The starting design was a 71-residue minibinder that lay with two helices against a phosphoribosyltransferase domain-containing protein from a Flavobacteriales bacterium. All structures and effects described here came from computation, and none was measured in an experiment.

Target sequence: MEASMTAIPFATMPAHARVWIYKSATAFTPEQSAEIRRRGEAFTGSWVSHGDTVAAAFALLHDHFLVIAADLADMVICGGSVDKSVQMIKGLERDLGLNLTDRMVVLHEADGGIRACRMNELEALIKTGVINGDTIVFDDLVATKGDLDTRFRTALRNTWMSRYL

Starting design: MSEEEARAALEVLRRVRESLSEILRAVEDFIQTAEEEGGGVSQEGMNDLRFIQRMLQVMIQDIYDAEEALQ

Modelled complex:
């Protein structure tokens, strides 16, 4: 009867906590968001590795991103446990008709909203001036909660994408 | 493809994905250490490492997708 650890608020995860970020080119509907939160929170509340509970939390950000955070200071998480998190994401994709695992998607702000492009389009979009070094992008390569809090939403020039400037 | 061939392919794909995941973890750990200690890596070098990080993520995801297709 072990209750889940779903009570860990995402905002309280320590700066060193590992994060995994998944993104959708299109904004989630309210119905999709509700199911994503329910499944994500259930997963992070019951996540175990080698029989030990993982101190984990789940967040949905900007209606485009899912984030799993785990405090791994005192444990090593095994590949099989990471695979279970991937399977949860793939279940959401199947059941909700989403695409959350396309790593070629790049999200940036434009015209008061969030727009998507593909990674292989970046050089052309920069050369034509559609996006530039001041464009706000979402750098989903951040791997810790601390970096998520400070470098996730940032100017393109501050990210790896600056290689195309 | 026979069932035996699919199982062999799955075993190879899983081994490759596990190796790439180890490399990805090592790259991520190096980046974090370099950011915290500020030693020896230029901003250009850090951007290159982050690009490698993204490419590793792409490859790992492609392998997961291939495994799903074979099951």
């Amino acid at each position: 009867m072990e209750a889940s650890m779903t009570a860990i608020p995402f905002a309280t995860m320590p700066a060193h906590a590992r994060v995994w970020i998944y993104k959708s080119a299109t904004a989630f509907t309210p119905e999709q968001s509700a199911e994503i939160r329910r499944r994500g929170e259930a997963f992070t509340g019951s996540w175990v590795s080698h029989g030990d509970t993982v101190a984990a939390a789940f967040a949905l950000l900007h209606d485009h991103f899912l984030v799993i955070a785990a405090d791994l200071a005192d444990m090593v998480i095994c590949g099989g446990s990471v695979d279970k998190s991937v399977q949860m994401i793939k279940g959401l994709e199947r059941d909700l008709g989403l695409n959350l695992t396309d790593r070629m998607v790049v999200l940036h702000e434009a015209d008061g909203g969030i727009r998507a492009c593909r990674m292989n389009e970046l050089e052309a979009l920069i050369k034509t001036g559609v996006i530039n070094g001041d464009t706000i992008v979402f750098d989903d390569l951040v791997a810790t909660k601390g970096d998520l809090d400070t470098r996730f939403r940032t100017a393109l020039r501050n990210t790896w994408m600056s290689r195309y400037l | 493809m026979s069932e035996e061939e699919a199982r062999a392919a799955l075993e190879v794909l899983r081994r490759v994905r596990e190796s790439l995941s180890e490399i990805l973890r090592a790259v991520e750990d190096f980046i974090q250490t370099a950011e915290e200690e500020g030693g020896g890596v230029s901003q250009e070098g850090m951007n290159d490492l982050r690009f490698i990080q993204r490419m590793l993520q792409v490859m790992i995801q492609d392998i997961y997708d291939a495994e799903e297709a074979l099951q």

The binder's second helix made most of the contacts. At one end, its Asn47, Asp48 and Phe51 gathered around the target's Trp160, Ser162 and Arg163. In the middle, its Arg54 formed a salt bridge with the target's Asp140. At the other end, its Tyr64, Asp65 and Glu68 met the target helix bearing Asp83, Val86 and Lys90. The binder's first helix added salt bridges from Arg17, Glu28 and Glu35 to the target's Asp83, Arg18 and Arg151, respectively. Each step applied substitutions to the best design so far, the incumbent, and was judged against it.

The first step, Arg54Asp + Gln57Leu, ranked lower than the starting design. Besides pairing with the target's Asp140, Arg54 had hydrogen-bonded to the backbone of Arg103 and packed against Leu141, whereas binder Gln57 only grazed the surface. The variant could not be placed with confidence, perhaps because aspartate brought a negative charge toward Asp140.

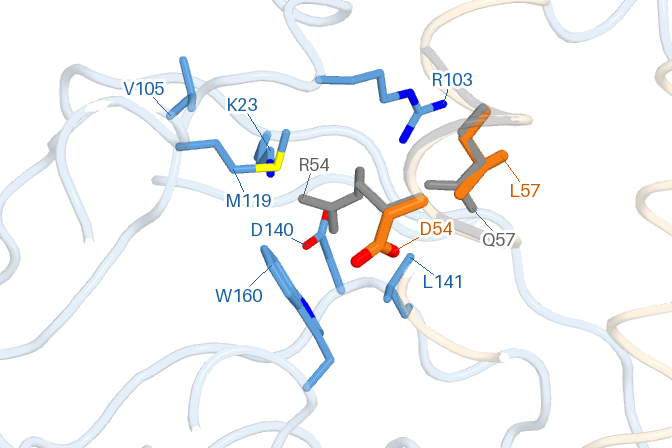
Arg54Asp + Gln57Leu, overlaid on the earlier pose near target Arg103, Asp140 and Leu141, with old side chains in gray, new ones in orange and target residues in blue. These views use one predicted model apiece and draw its polar contacts as dashes; the text counts only contacts that most of the models share.

Arg54Ile + Val58Phe + Asp65Asn was predicted to weaken binding. It removed the charges that had paired with the target's Asp140 and Lys90, and put a bulky ring where valine had rested on the target's Arg103. No reliable pose emerged, and the blame could not be divided.

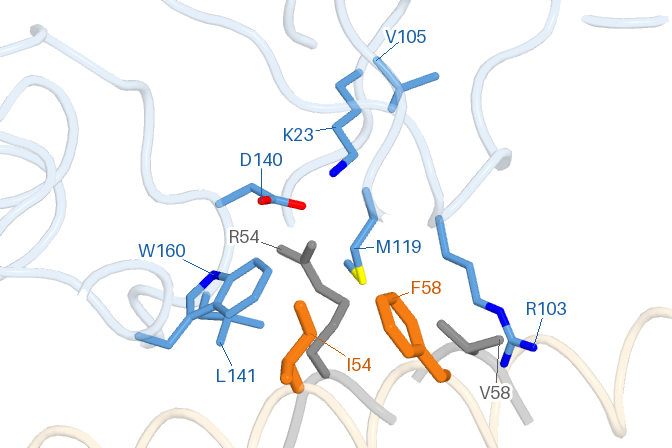
Arg54Ile + Val58Phe, shown with target Arg103, Met119, Asp140 and Leu141.

For Arg17Met + Gln61Arg, the predicted effect was negative. Methionine could not replace the salt bridge from Arg17 to the target's Asp83. Gln61 had lain against the target's Thr101, and an arginine there may have been repelled by the target's nearby Lys90 and Arg103, although the pose was too uncertain to tell.

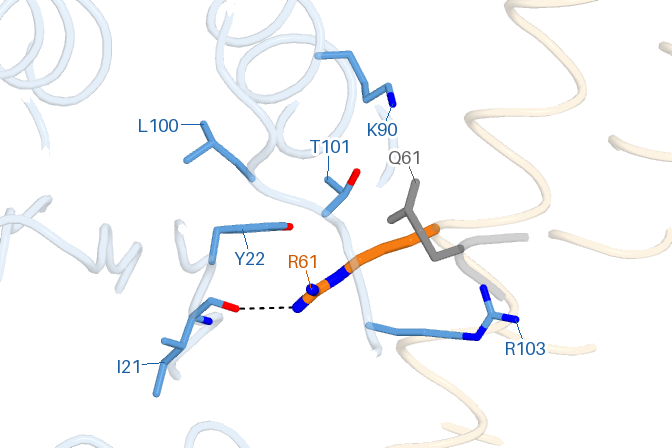
Gln61Arg among target Tyr22, Lys90, Thr101 and Arg103.

Glu28Asp + Phe51Glu + Glu68Leu was expected to be a weaker binder, and its position on the target was unresolved. The substitutions shortened the acid that reached the target's Arg18, replaced the ring packed against its Trp160 and Arg163 with a charge, and removed a partner of its Lys90.

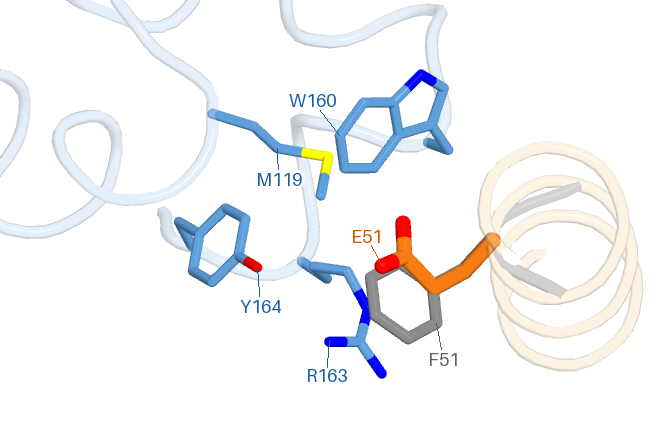
Phe51Glu, superimposed on the earlier pose beside target Trp160 and Arg163.

Gln43Lys + Arg54Lys ranked far higher and became the incumbent. Lys54 kept the salt bridge to the target's Asp140 and the hydrogen bond to the Arg103 backbone, while its packing spread from Leu141 to Met119 and Trp160. Binder Asn47 gained hydrogen bonds to the target's Trp160 backbone and Arg163, and binder Gln61 settled against Arg103. Position 43 had no lasting contact before or after. It was tempting to credit Lys54, but neither substitution was tested alone.

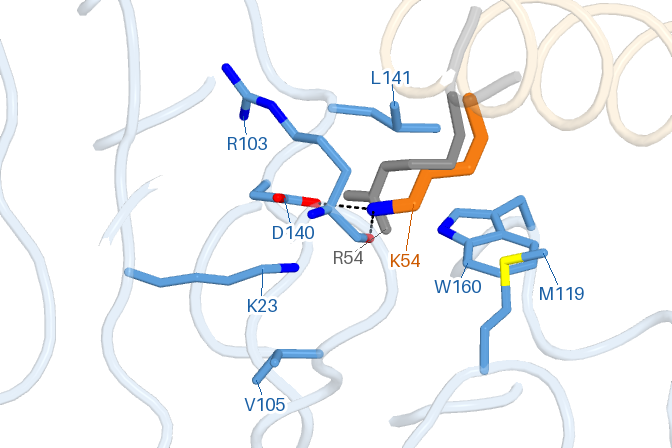
Arg54Lys, with target Arg103, Met119, Asp140, Leu141 and Trp160.

Asn47Met + Val58Glu was expected to reduce affinity greatly. The amide of Asn47 had been hydrogen-bonding to the target around Trp160, Ser162 and Arg163, a role methionine could not fill. Glutamate at position 58 might have looked a natural partner for the target's Arg103, but valine had served there by nonpolar packing. The variant had no dependable pose.

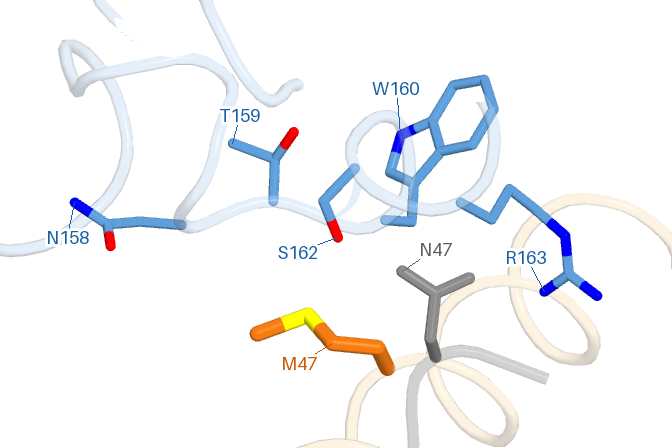
Asn47Met next to target Trp160, Ser162 and Arg163.

Asn47Trp + Phe51Glu + Val58Asp also ranked far lower, with no trustworthy placement. Tryptophan put a large ring in place of the small amide, while two acids replaced the hydrophobic side chains on the target's Trp160 and Arg103. Burying a carboxylate costs its bound water, and the neighboring target arginines may not have repaid that cost.

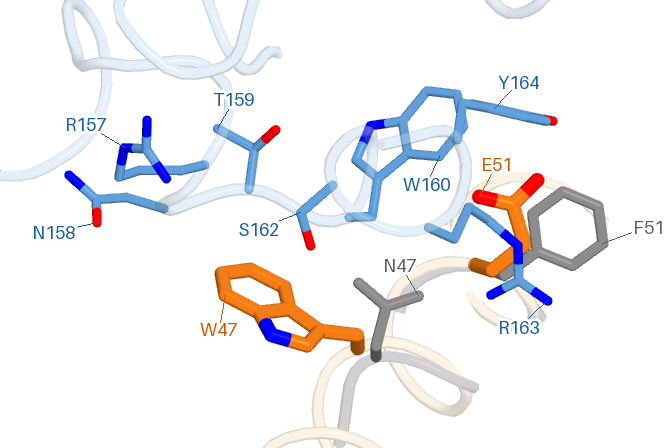
Asn47Trp + Phe51Glu, laid over the earlier pose near target Trp160, Ser162 and Arg163.

The predicted effect of Gln32Leu + Lys54Glu was negative. Glu54 found a salt bridge with the target's Arg103 and still packed on Met119 and Leu141, but it lost the backbone hydrogen bond and now faced Asp140 with a like charge. Binder Asn47 lost its recently gained hydrogen bonds, and position 32 gave up only a glancing touch on the target's Thr144. The result suggested that Asp140 was the better charge to satisfy.

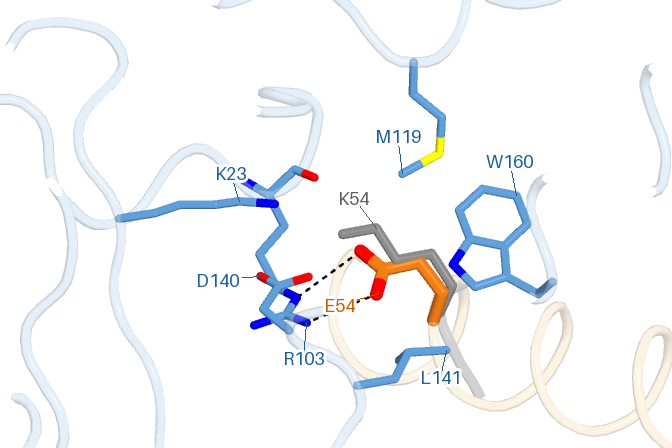
Lys54Glu, with target Lys23, Arg103, Asp140 and Leu141.

Gln32Asn + Phe51Trp was predicted to weaken binding. The larger ring reached the target's Met119 and Tyr164 as well as Trp160 and Arg163, while Asn32 remained marginal. However, binder Asn47 lost its packing and hydrogen bond with Trp160, and a hydrogen bond to Arg163. The indole may have won its extra surface at its neighbor's expense.

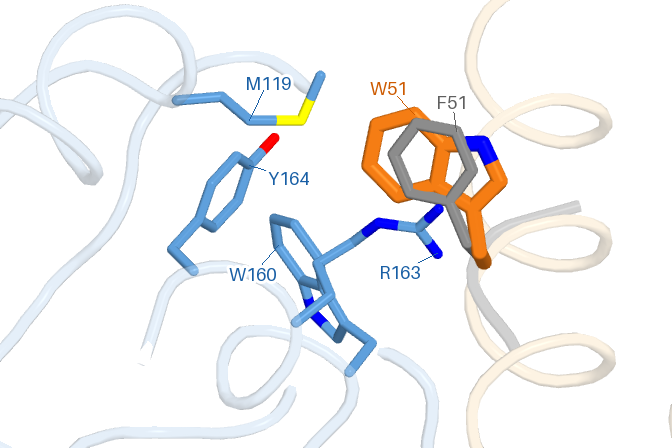
Phe51Trp among target Met119, Trp160, Arg163 and Tyr164.

Gln61Lys + Asp65Gln was expected to be a much weaker binder, and it could not be confidently positioned. It added a positive charge where glutamine had packed on the target's Thr101 and Arg103, and removed an acid paired with its Lys90. Both changes plausibly made the binder a poorer match for this basic patch.

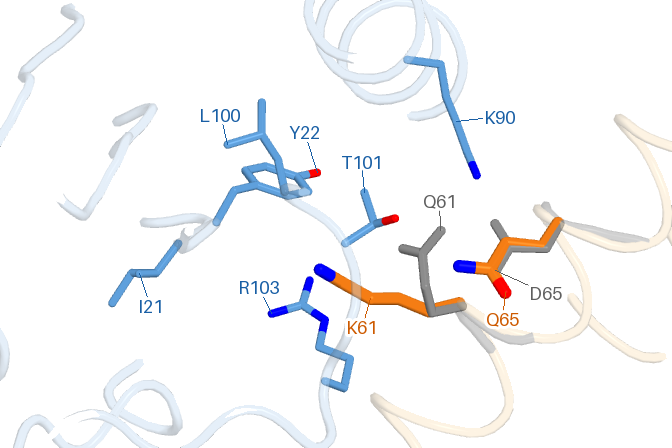
Gln61Lys + Asp65Gln, overlaid on the earlier pose near target Lys90, Thr101 and Arg103.

Val16Ile + Glu68Asp ranked about level with the incumbent, which was retained. Position 16 made no sustained contact in either form. Glu68 had bridged to the target's Lys90 and Arg94, whereas the shorter aspartate only brushed Lys90. Those particular bridges therefore seemed dispensable, at least while the negative charge remained.

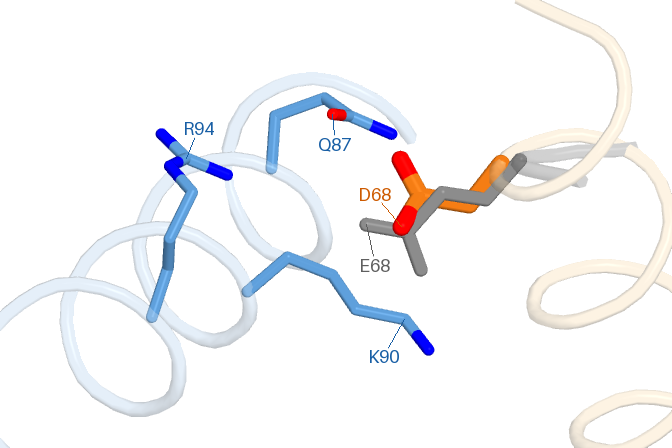
Glu68Asp beside target Gln87, Lys90 and Arg94.

Asp48Gly + Phe51Val was expected to reduce affinity. Glycine gave up the salt bridge to the target's Arg163, and binder Asn47 lost a hydrogen bond to the same residue. Valine still touched the target's Trp160 and Arg163, though with less surface to offer than a ring. Both new residues also favor helices poorly, which may have contributed.

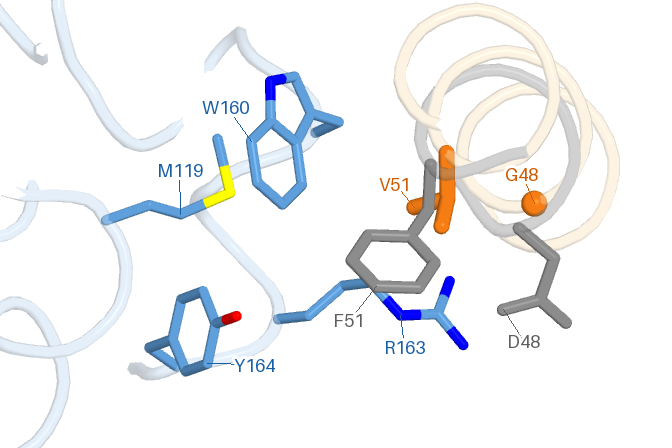
Asp48Gly + Phe51Val, with target Trp160 and Arg163.

Glu35Met + Lys54Asn ranked lower. Asn54 preserved the packing on the target's Met119, Leu141 and Trp160, but lost both the Asp140 salt bridge and the hydrogen bond to the Arg103 backbone. Met35 escaped an unfavorable approach to the target's Asp147 while forfeiting the bridge to Arg151. Packing apparently could not make up for the missing charge pairs.

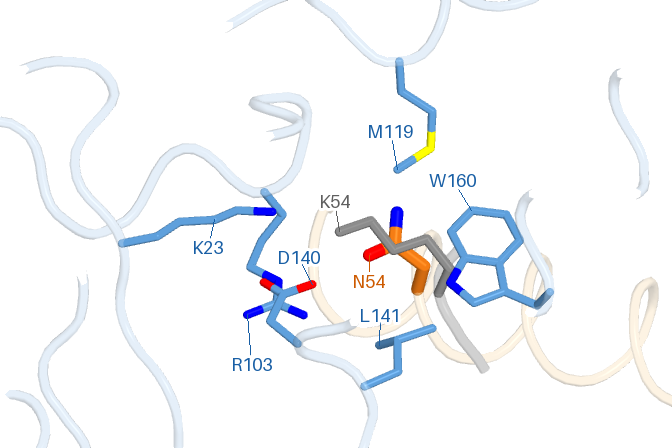
Lys54Asn, with target Met119, Asp140, Leu141 and Trp160.

For Arg17Ala + Glu68Trp, the predicted effect was strongly negative, and no credible pose was found. Alanine could not reach the target's Asp83, and tryptophan put an uncharged ring where glutamate had met its Lys90 and Arg94. Unlike the earlier aspartate, it removed the charge at position 68, although the loss of Arg17 could equally have been responsible.

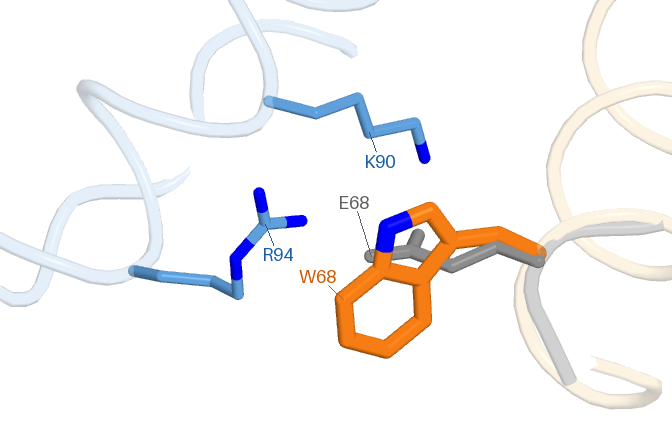
Glu68Trp, superimposed on the earlier pose beside target Lys90 and Arg94.

Arg50Lys + Gln57Lys + Glu68Ala was predicted to weaken binding substantially. The first substitution conserved a positive charge near the target's Arg151, the second added one near its Arg103, and the third removed the acid facing its Lys90 and Arg94. The shift toward positive charge may have been responsible, but the placement was too doubtful to confirm it.

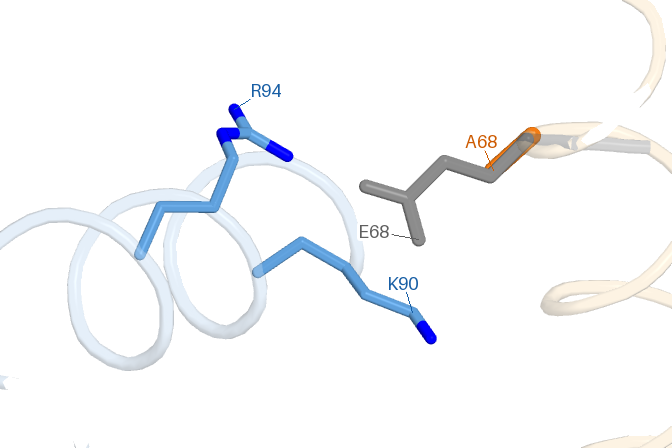
Glu68Ala, laid over the earlier pose near target Lys90 and Arg94.

Ser21Gln + Arg50Lys + Lys54Arg was expected to enhance affinity, and all three substitutions were carried forward. Lys50 packed on the target's Trp160, where the incumbent's arginine had merely sat near the like-charged Arg151. Gln21 just reached the target's Asp83. The restored Arg54 kept the Asp140 bridge and the backbone hydrogen bond, exchanging packing on Trp160 for packing on Arg103. Binder Phe51 gained contact with the target's Met119, although Asn47 lost its added hydrogen bonds. Since position 54 had now improved the ranking in both directions, each time in company, the contacts did not establish whether lysine or arginine was preferable.

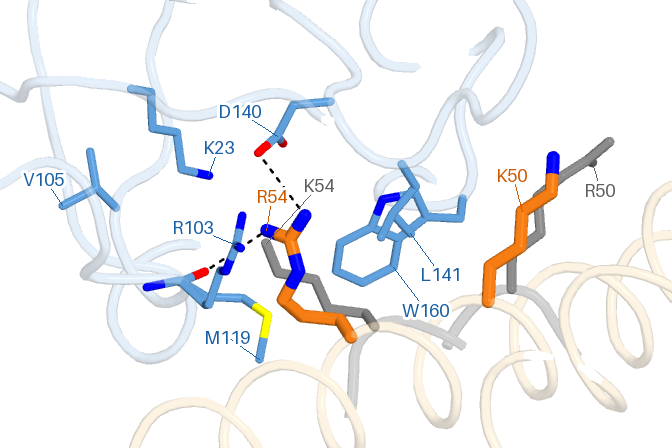
Arg50Lys + Lys54Arg, with target Arg103, Asp140, Leu141 and Trp160.

Glu18Arg + Gln61Phe was predicted to strengthen binding and became the new incumbent. The binder's Glu18 had made no steady contact, but its replacement packed on the target's Gly79 and joined binder Arg17 in pairing with Asp83. Gln61 had been touching only the target's Thr101, whereas phenylalanine packed against Tyr22, Val86, Thr101 and Arg103. This site seemed to suit a neutral ring better than the basic side chains tried earlier, though either substitution could have supplied the gain.

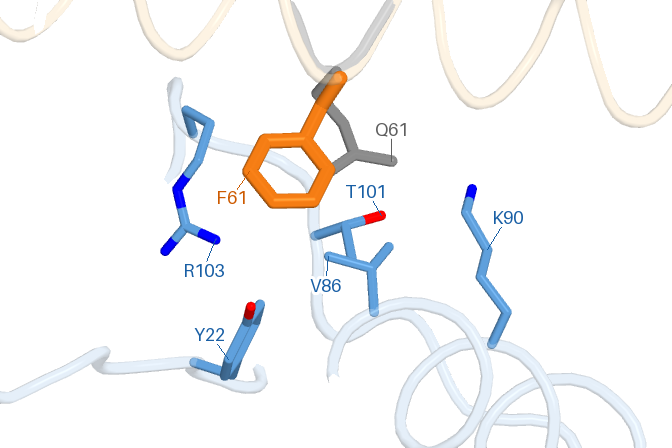
Gln61Phe among target Tyr22, Val86, Thr101 and Arg103.

Arg54Val + Phe61Ser + Glu68Lys ranked far lower. Val54 packed on the target's Met119, Leu141 and Trp160 but could pair with neither Asp140 nor the Arg103 backbone. Ser61 offered a hydrogen bond to the target's Thr101 backbone in place of the ring's broad packing. Lys68 turned attraction to the target's Lys90 and Arg94 into a like-charge approach to Arg94. Binder Glu35 and Gln53 also lost polar contacts, suggesting that the disturbance spread along the interface.

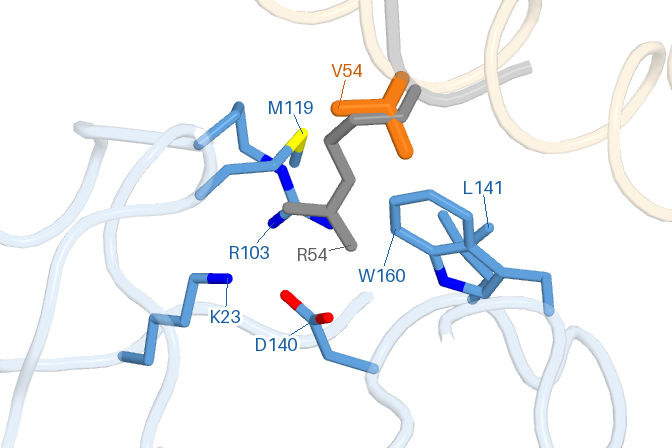
Arg54Val, with target Arg103, Met119, Asp140 and Leu141.

The best design overall was the one produced by Glu18Arg + Gln61Phe. It had a confidently predicted interface and ranked far higher than the start, from which it differed by Glu18Arg + Ser21Gln + Gln43Lys + Arg50Lys + Gln61Phe.

Final design: MSEEEARAALEVLRRVRRSLQEILRAVEDFIQTAEEEGGGVSKEGMNDLKFIQRMLQVMIFDIYDAEEALQ

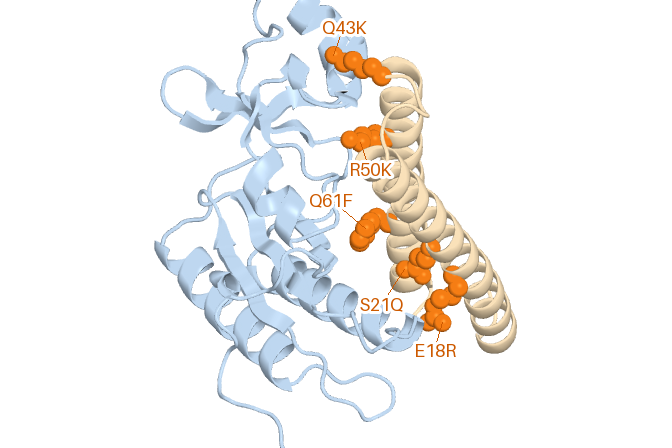
The whole final complex, with the target in pale blue, the binder in pale orange and the side chains that differ from the start as orange spheres.

Taken together, the predictions favored a long, basic side chain at binder position 54, able to reach the target's Asp140 and the Arg103 backbone while packing on Leu141. Around it, they favored phenylalanine at 51 against the target's Trp160, valine at 58 against its Arg103, and phenylalanine at 61 against its Tyr22 and Val86. Polar partners completed the interface: binder Asn47 and Asp48 for the target's Ser162 and Arg163, acids at 65 and 68 near its Lys90, and arginines at 17 and 18 for its Asp83.

The predictions disfavored acidic or neutral residues at binder position 54, acids at 51 or 58, a larger or smaller side chain at 51, bulky hydrophobic residues at 47, positive charge at 61, and loss of the negative charge at 65 or 68. Because every step changed several residues together, each of these preferences remained an inference from combined substitutions.